# Side-chain changes in a minibinder against a DUF3168 protein

The target is a DUF3168 domain-containing protein from unclassified Bacteroidota.

Target sequence: MKRIYEGVAKLIQDNVFEIAWIDQDTGQLEYYTLRPGLDFPAALIDVSYTDCQNNGAGQEQRCTVEINVRLVFEVWSEANMAAPESVRDLALSFYDIIDKVRLALHARKIATGEVLYRTSVRPERREDGLKVFNMSFRCKTTEK

Starting binder: SNPDFLEHRAARAEARRAFLQTIAEHGDRMSAEEIQEALTDYLREVRRLVQAYQRRVEARRAQ

A model of the two together, with the target as the first chain:
């Protein structure tokens, strides 16, 4: 799990300078008092093995790995935006960053050789004014 | 709590205020290209501040 996390984090770090904070998803968005203890834009990465099948007679397994990347943005307040249309397009700039993360990860090989394929992008509704997208990926790995 | 974190948060907030102030004061005379450059400069500054903070945290752990 650690090597897959590090491979995903490195691809984002190396290819998407707009992501300021890359971390494991440890509940930073769920367990905070005034504001999460991270900077925006952030990528919070969760790695899970969802299907591990024995591969041969030994201890080797072939596993499906699911990776969820939560992309986290502050909303530029409408009250803070003095208003030519090009300035209002600033409020939509996070879509460009989301697409750069797709380009950095989808169909790309991490350092340990696994190839990532995006399986979904879904907005996450929140009560706290953060804009969050869940971008999910899958790969296969062999555990020895 | 942690002085390194508080200093980081203050620098981060200042970078954000400066960016938003530029847009508020000059945005109606800026081209779309100039606004994109301002956003890019701001995002580079945020990343630089985070990396500097993380280096300070790493250095403190090594002590």
């Amino acid at each position: 799990m650690k090597r897959i996390y590090e491979g995903v984090a490195k691809l984002i770090q190396d290819n998407v300078f707009e992501i300021a904070w890359i971390d494991q998803d440890t509940g930073q968005l769920e367990y905070y008092t005034l504001r999460p203890g991270l900077d925006f834009p952030a990528a919070l990465i969760d790695v899970s093995y969802t299907d591990c099948q024995n591969n041969g007679a030994g201890q080797e397994q072939r596993c499906t790995v699911e990776i969820n990347v939560r992309l986290v943005f502050e909303v530029w307040s409408e009250a803070n935006m003095a208003a030519p249309e090009s300035v209002r397009d600033l409020a939509l700039s996070f879509y460009d960053i989301i697409d750069k993360v797709r380009l950095a990860l989808h169909a790309r090989k991490i350092a340990t050789g696994e190839v990532l394929y995006r399986t979904s992008v879904r907005p996450e509704r929140r009560e706290d004014g953060l804009k969050v997208f869940n971008m999910s990926f899958r790969c296969k790995t062999t555990e020895k | 709590s942690n002085p390194d974190f508080l200093e980081h948060r203050a620098a981060r907030a200042e970078a954000r205020r400066a960016f938003l102030q530029t847009i508020a004061e000059h945005g109606d005379r800026m081209s779309a290209e100039e606004i994109q450059e301002a956003l890019t400069d701001y995002l580079r500054e945020v990343r630089r501040l985070v990396q500097a903070y993380q280096r300070r945290v790493e250095a403190r752990r090594a002590q």

All structures and outcomes here come from comparing computed models, and none has been measured.

## Mutant 1

In the binder's first helix, His8 hydrogen-bonds to the target's Asp39. In the second, Arg47 lies against the target's Phe17 and bonds to the backbone of Gln13 and Val16. Does changing histidine 8 to arginine and arginine 47 to phenylalanine raise binding?

No, it lowers predicted binding, and the binder cannot be placed reliably. Phenylalanine cannot make arginine's hydrogen bonds, though either change could be responsible.

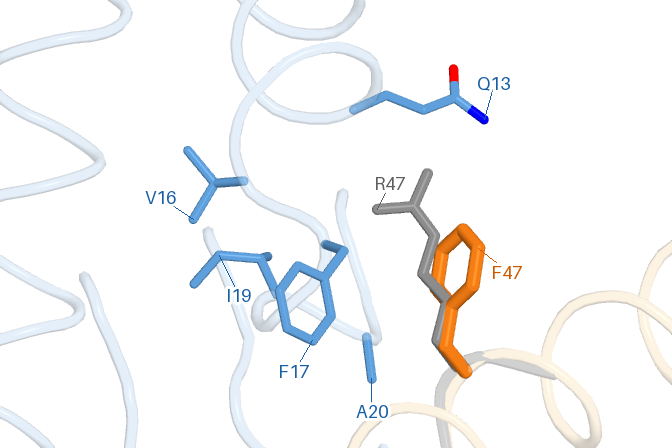
Arginine 47 to phenylalanine near the target's Gln13, Val16 and Phe17, with the old side chain gray, the new one orange and target residues blue. These views use one predicted model apiece and draw its polar contacts as dashes; a bond that most other predictions lack is treated as absent in the text.

## Mutant 2

The binder's Arg12 forms a salt bridge with the target's Asp39, and its Tyr42 rests on the target's Trp76. What follows from arginine 12 to aspartate with tyrosine 42 to phenylalanine?

A large reduction in predicted binding, with no dependable pose. An acid facing Asp39 probably turns attraction into repulsion, and the lost tyrosine hydroxyl may matter too.

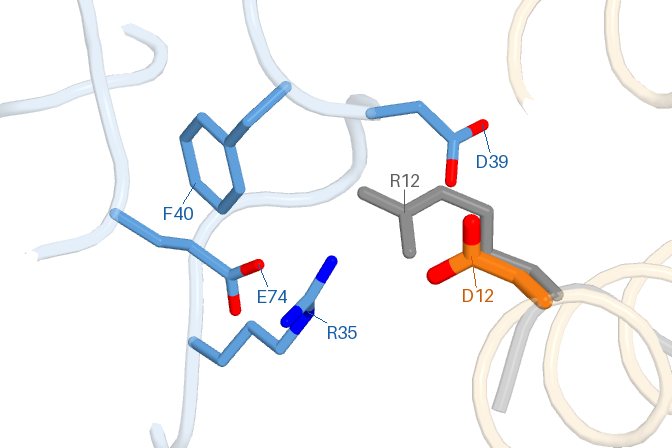
Arginine 12 to aspartate near the target's Asp39 and Glu74.

## Mutant 3

Arg12 pairs with the target's Asp39, while Leu20 and Tyr53 touch the target's Trp76 and Trp21 respectively. How do arginine 12 to lysine, leucine 20 to methionine and tyrosine 53 to glutamate affect recognition?

Predicted recognition suffers, and the placement is uncertain. Lysine stays positive and methionine hydrophobic, so replacing the ring beside Trp21 with an acid is the likeliest cause.

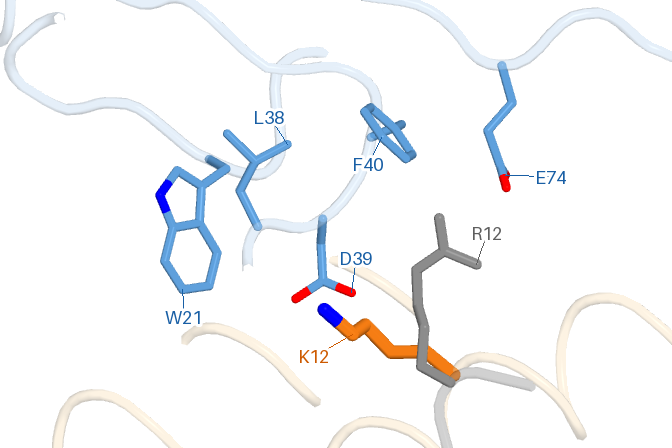
Arginine 12 to lysine near the target's Asp39, Phe40 and Glu74.

## Mutant 4

The binder's Leu39 meets the target's Leu90, and its Leu43 meets the target's Glu18 and Pro41. Do leucine 39 to phenylalanine and leucine 43 to glutamine help, or are they a liability?

Neither; the prediction is neutral. The binder docks differently, with Phe39 on the target's Trp76 and Gln43 on Leu90, so this says little about how either suits the original arrangement.

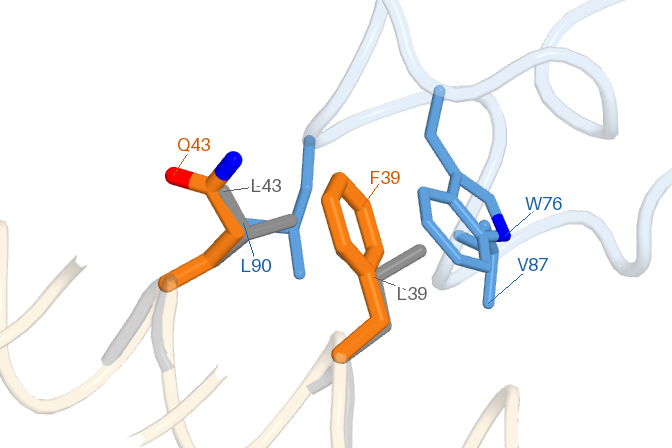
Leucine 39 to phenylalanine and leucine 43 to glutamine near the target's Trp76 and Leu90, with the old binder overlaid on the new pose.

## Mutant 5

Ala32 grazes the target's Ser86, and Tyr53 lies against the target's Trp21. With alanine 32 to leucine and tyrosine 53 to leucine, how does binding compare with the running best?

It is predicted to be weaker, and no clear pose emerges. Leucine may cover tryptophan less well than a flat ring does, or the added bulk at 32 may interfere.

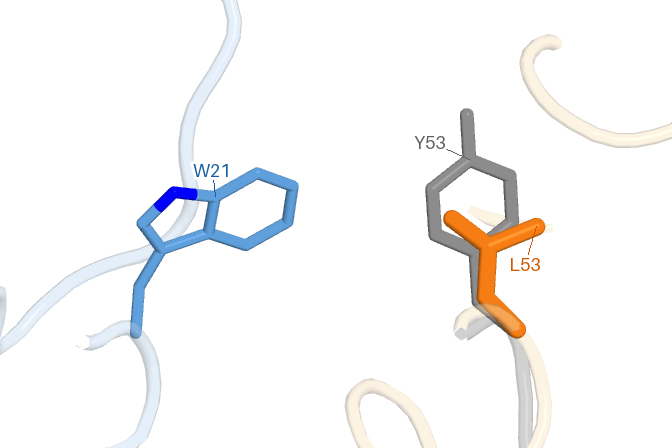
Tyrosine 53 to leucine beside the target's Trp21.

## Mutant 6

Ile23 brushes the target's Val87 and Leu90, Asp28 brushes its Pro84, and Ile35 rests on its Ser86. Do isoleucine 23 to leucine, aspartate 28 to proline and isoleucine 35 to valine raise binding?

No, predicted binding is flat, so the starting design remains the running best. Val35 reaches the target's Ser86, Asp89 and Leu90, while Leu23 and Pro28 make only glancing contact. This edge seems to tolerate modest changes.

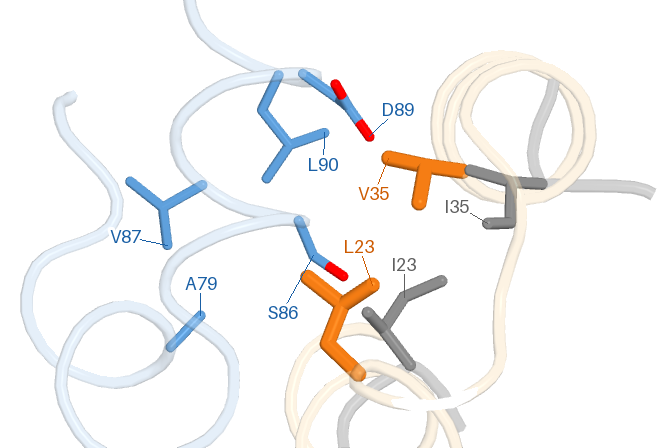
Isoleucine 35 to valine and isoleucine 23 to leucine near the target's Ser86, Asp89 and Leu90.

## Mutant 7

Tyr42 leans on the target's Trp76, and Leu43 on its Glu18 and Pro41. What is the outcome of tyrosine 42 to lysine with leucine 43 to phenylalanine?

A steep drop in predicted binding, without a trustworthy pose. Both substitutions at 42 have now accompanied large losses, suggesting that the tyrosine matters, but neither came alone.

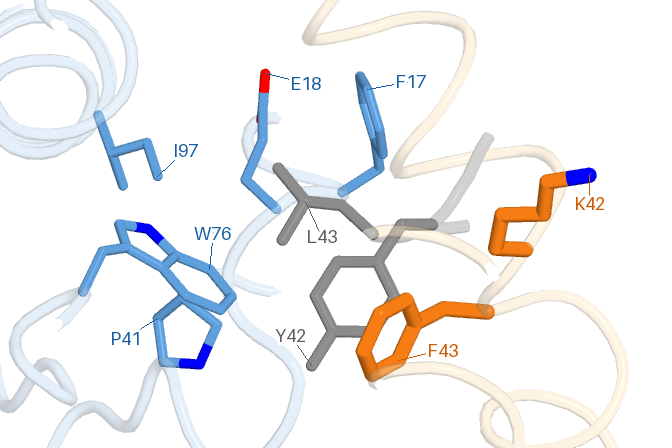
Tyrosine 42 to lysine and leucine 43 to phenylalanine near the target's Glu18, Pro41 and Trp76.

## Mutant 8

Arg12 pairs with the target's Asp39, and Val50 nestles among the target's Ala20, Trp21 and Asp39. What do arginine 12 to glutamate and valine 50 to tyrosine do to recognition?

Recognition suffers in the model, and the pose is unresolved. Again an acid would face Asp39, and tyrosine may be too large for valine's niche.

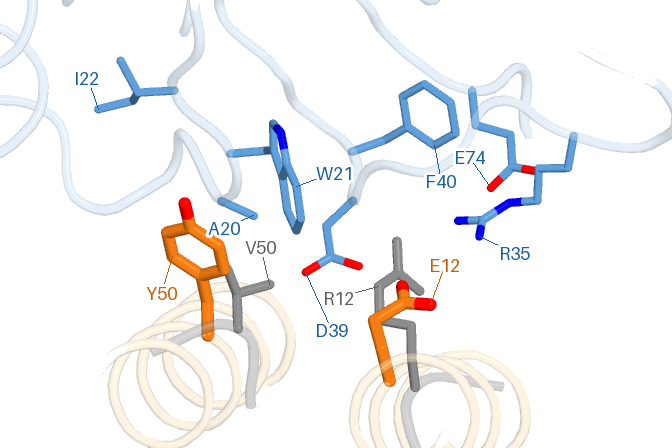
Arginine 12 to glutamate and valine 50 to tyrosine near the target's Ala20, Trp21 and Asp39.

## Mutant 9

Gly27 skims the target's Pro84, and Leu43 contacts its Glu18 and Pro41. Are glycine 27 to leucine and leucine 43 to phenylalanine a help or a liability?

A serious predicted liability, leaving the placement in doubt. Phe43 features in a second large loss, although replacing glycine could also disturb the end of the first helix.

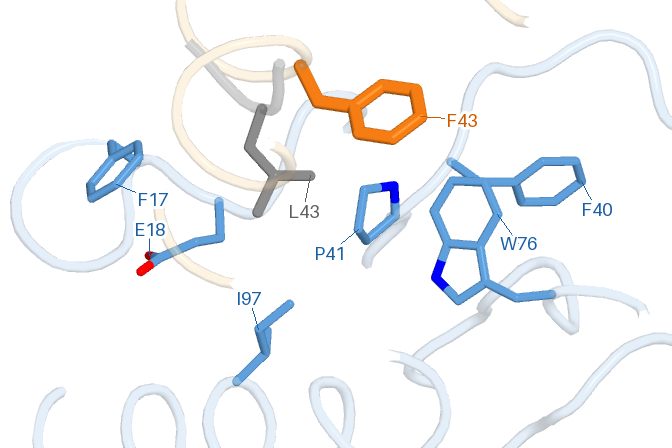
Leucine 43 to phenylalanine near the target's Phe17, Glu18 and Pro41.

## Mutant 10

His8 hydrogen-bonds to the target's Asp39, and Tyr53 covers its Trp21. How does binding compare after histidine 8 to asparagine and tyrosine 53 to valine?

It is computed to be far weaker, with no reliable pose. Every replacement of His8 or Tyr53 has accompanied a loss, so both probably help, though their shares cannot be separated.

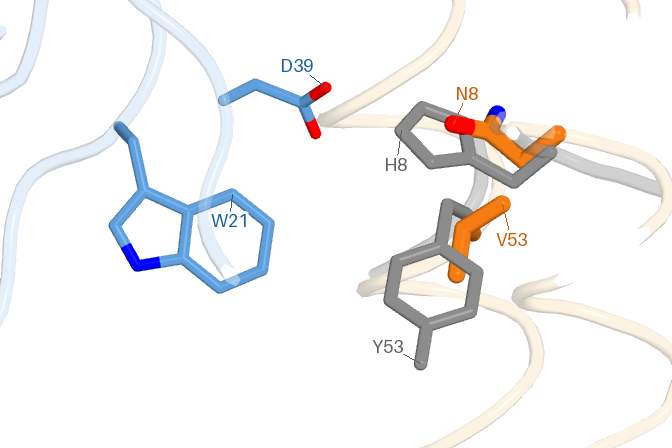
Histidine 8 to asparagine and tyrosine 53 to valine near the target's Asp39 and Trp21.

## Mutant 11

Ile23 lightly touches the target's Val87 and Leu90, while Leu43 sits against its Glu18 and Pro41. Do isoleucine 23 to leucine and leucine 43 to tyrosine raise binding?

They do in the prediction, and both carry forward into a new running best. Tyr43 keeps leucine's partners and adds the target's Phe17 and Ile97, while Leu23 only grazes Leu90. Wider coverage by tyrosine may contribute, but ring size is an incomplete explanation, since both Phe43 mutants fared badly. The contacts do not reveal whether the hydroxyl or the accompanying changes make the difference.

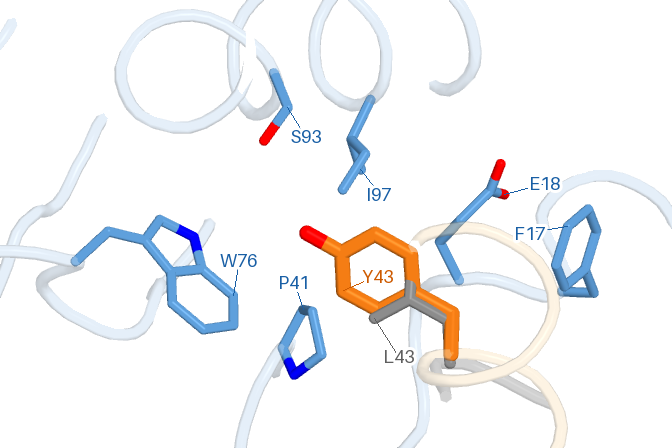
Leucine 43 to tyrosine among the target's Phe17, Glu18, Pro41 and Ile97.

## Mutant 12

Arg12 now forms salt bridges with the target's Asp39 and Glu74 and bonds to its Phe40 backbone. Phe19 touches the target's Trp76 and Leu90. What comes of arginine 12 to lysine with phenylalanine 19 to tyrosine?

No meaningful shift in predicted binding, so neither is kept. The binder moves somewhat, and Tyr19 retains Leu90 but leaves Trp76. Lys12 preserves the salt bridges and backbone bond, suggesting that positive charge is what counts here.

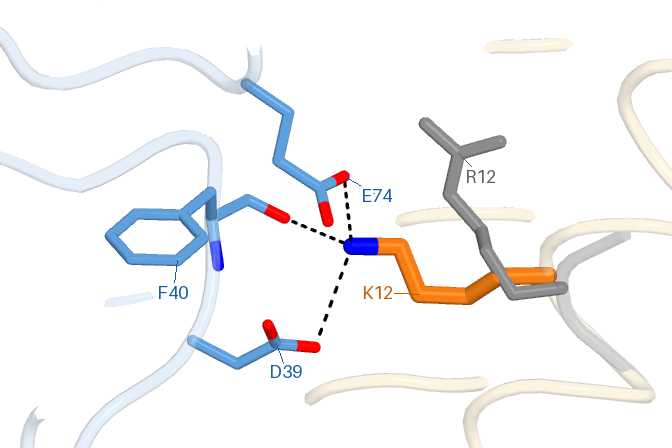
Arginine 12 to lysine near the target's Asp39, Phe40 and Glu74, with the old binder overlaid on the new pose.

## Mutant 13

Arg16 pairs with the target's Glu74 and Glu78, bonds to its Val75 backbone and lies on its Trp76. Ile35 and Leu39 touch the target's Ser86 and Leu90 respectively. How do arginine 16 to phenylalanine, isoleucine 35 to tyrosine and leucine 39 to tryptophan affect recognition?

Modelled recognition suffers. The binder sits differently, with Phe16 against the target's Arg35 and Trp76, Trp39 against Trp76 and Glu78, and Tyr35 without a lasting partner. So many added rings may not fit the previous arrangement together.

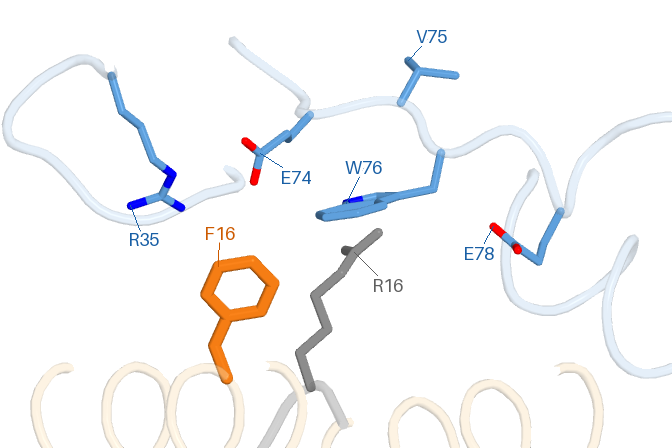
Arginine 16 to phenylalanine near the target's Arg35, Glu74 and Trp76.

## Mutant 14

Arg16 engages the target's Glu74, Val75, Trp76 and Glu78. Ala24 has no consistent partner, and Asp28 grazes the target's Ala83. Do arginine 16 to glutamate, alanine 24 to lysine and aspartate 28 to glutamate help or hurt?

They improve predicted binding, and all three enter the running best. Glu16 hydrogen-bonds to the target's Trp76, while Lys24 and Glu28 make no stable contact. The binder's Arg9 gains salt bridges to the target's Asp39 and Glu74. Removing Arg16 may let Arg9 take over at this acidic patch, though no change is isolated.

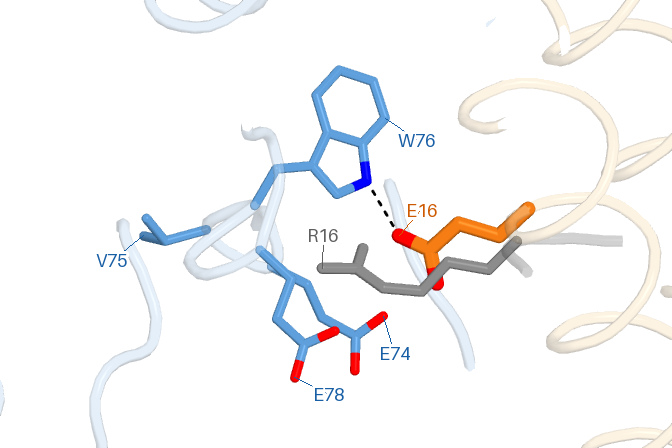
Arginine 16 to glutamate near the target's Glu74, Trp76 and Glu78.

## Mutant 15

Leu6 makes no regular contact with the target, and Ile35 now just reaches the target's Ser86. How does binding compare after leucine 6 to isoleucine and isoleucine 35 to phenylalanine?

It is predicted to be tighter, and both changes join the running best. Ile6 stays clear, while Phe35 settles against the target's Asp89 and Leu90. The binder's Leu39 leaves Leu90, and its Tyr43 gains Trp76. The ring at 35 plausibly helps by covering more of the target's helix, although tyrosine found no hold there among the changes of mutant 13.

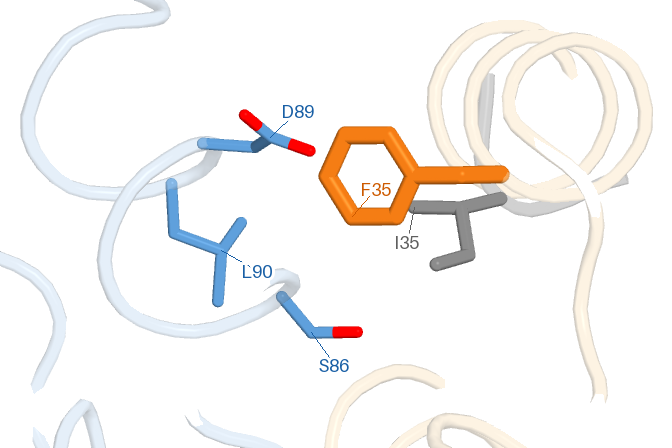
Isoleucine 35 to phenylalanine near the target's Ser86, Asp89 and Leu90.

## Mutant 16

Arg9 pairs with the target's Asp39 and Glu74 while lying against its like-charged Arg35. Leu20 touches the target's Glu78 and Met81, and Leu39 its Trp76. Do arginine 9 to lysine, leucine 20 to lysine and leucine 39 to phenylalanine raise binding?

No, they sharply lower predicted binding and leave the pose uncertain. Lysine may not match arginine's geometry or leucine's hydrophobic contact, and Phe39, tolerated in a different pose earlier, may crowd Trp76.

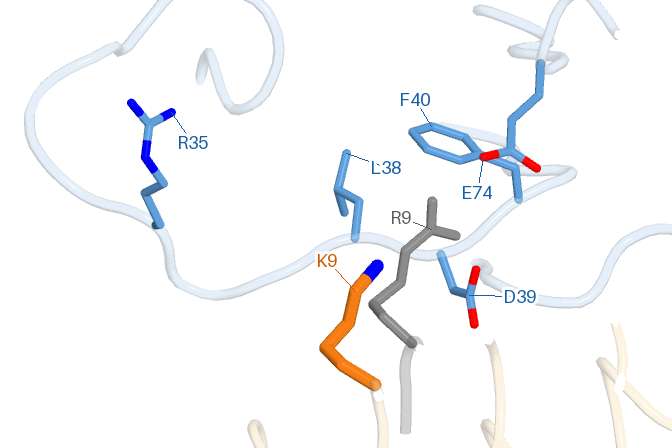
Arginine 9 to lysine near the target's Arg35, Asp39 and Glu74.

## Mutant 17

Phe5 lies along the target's Arg35, Gly37 and Leu38. Glu16 touches the target's Trp76 and hydrogen-bonds to its Ser77. What results from phenylalanine 5 to arginine with glutamate 16 to aspartate?

No meaningful predicted shift, so neither is kept. Arg5 bonds to the target's Pro36 backbone but approaches the positive Arg35. Asp16 sits near the negative Glu74, whose salt bridge with the binder's Arg9 disappears. The new bond may offset these costs.

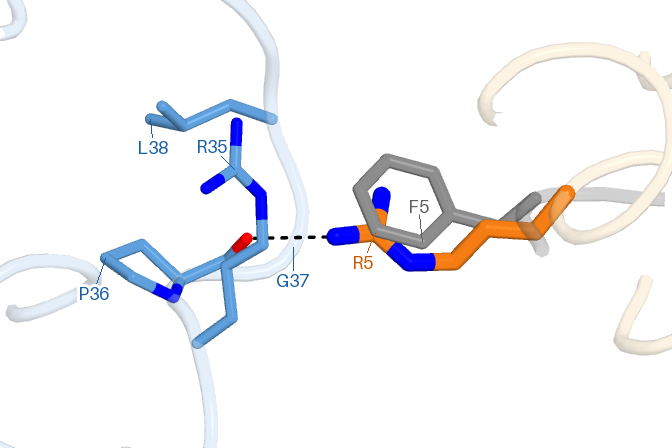
Phenylalanine 5 to arginine near the target's Arg35, Pro36 and Gly37.

## What does this target want from a binder?

The best design is mutant 15, which combines the changes of mutants 11, 14 and 15. It has a confidently modelled interface and is predicted to bind far better than the start.

Final binder: SNPDFIEHRAARAEAERAFLQTLKEHGERMSAEEFQEALTDYYREVRRLVQAYQRRVEARRAQ

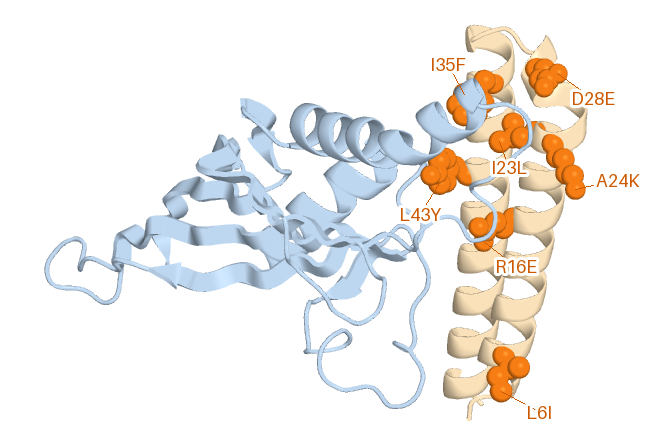
The final complex, with the target pale blue, the binder pale orange and side chains that differ from the start as orange spheres.

Since changes always came in groups, advice on single positions is inference. On the binder's first helix, the predictions favor His8 and positive side chains at 9 and 12 facing the target's Asp39 and Glu74. Position 16, beside the target's Trp76 and Ser77, suits glutamate, with aspartate apparently tolerated. Hydrophobic residues at 19, 20 and 23 cover the target's Trp76, Met81 and Leu90.

On the second helix, they favor aromatic rings: Phe35 against the target's Leu90, Tyr42 against Trp76, Tyr43 among Phe17, Pro41 and Ile97, and Tyr53 against Trp21. They also favor keeping Arg47 for its bond to the target's Gln13 backbone, and the compact Val50.

They argue against acids at 12, non-aromatic residues at 53, replacing Tyr42, phenylalanine at 43, and extra bulk at 39 or 50.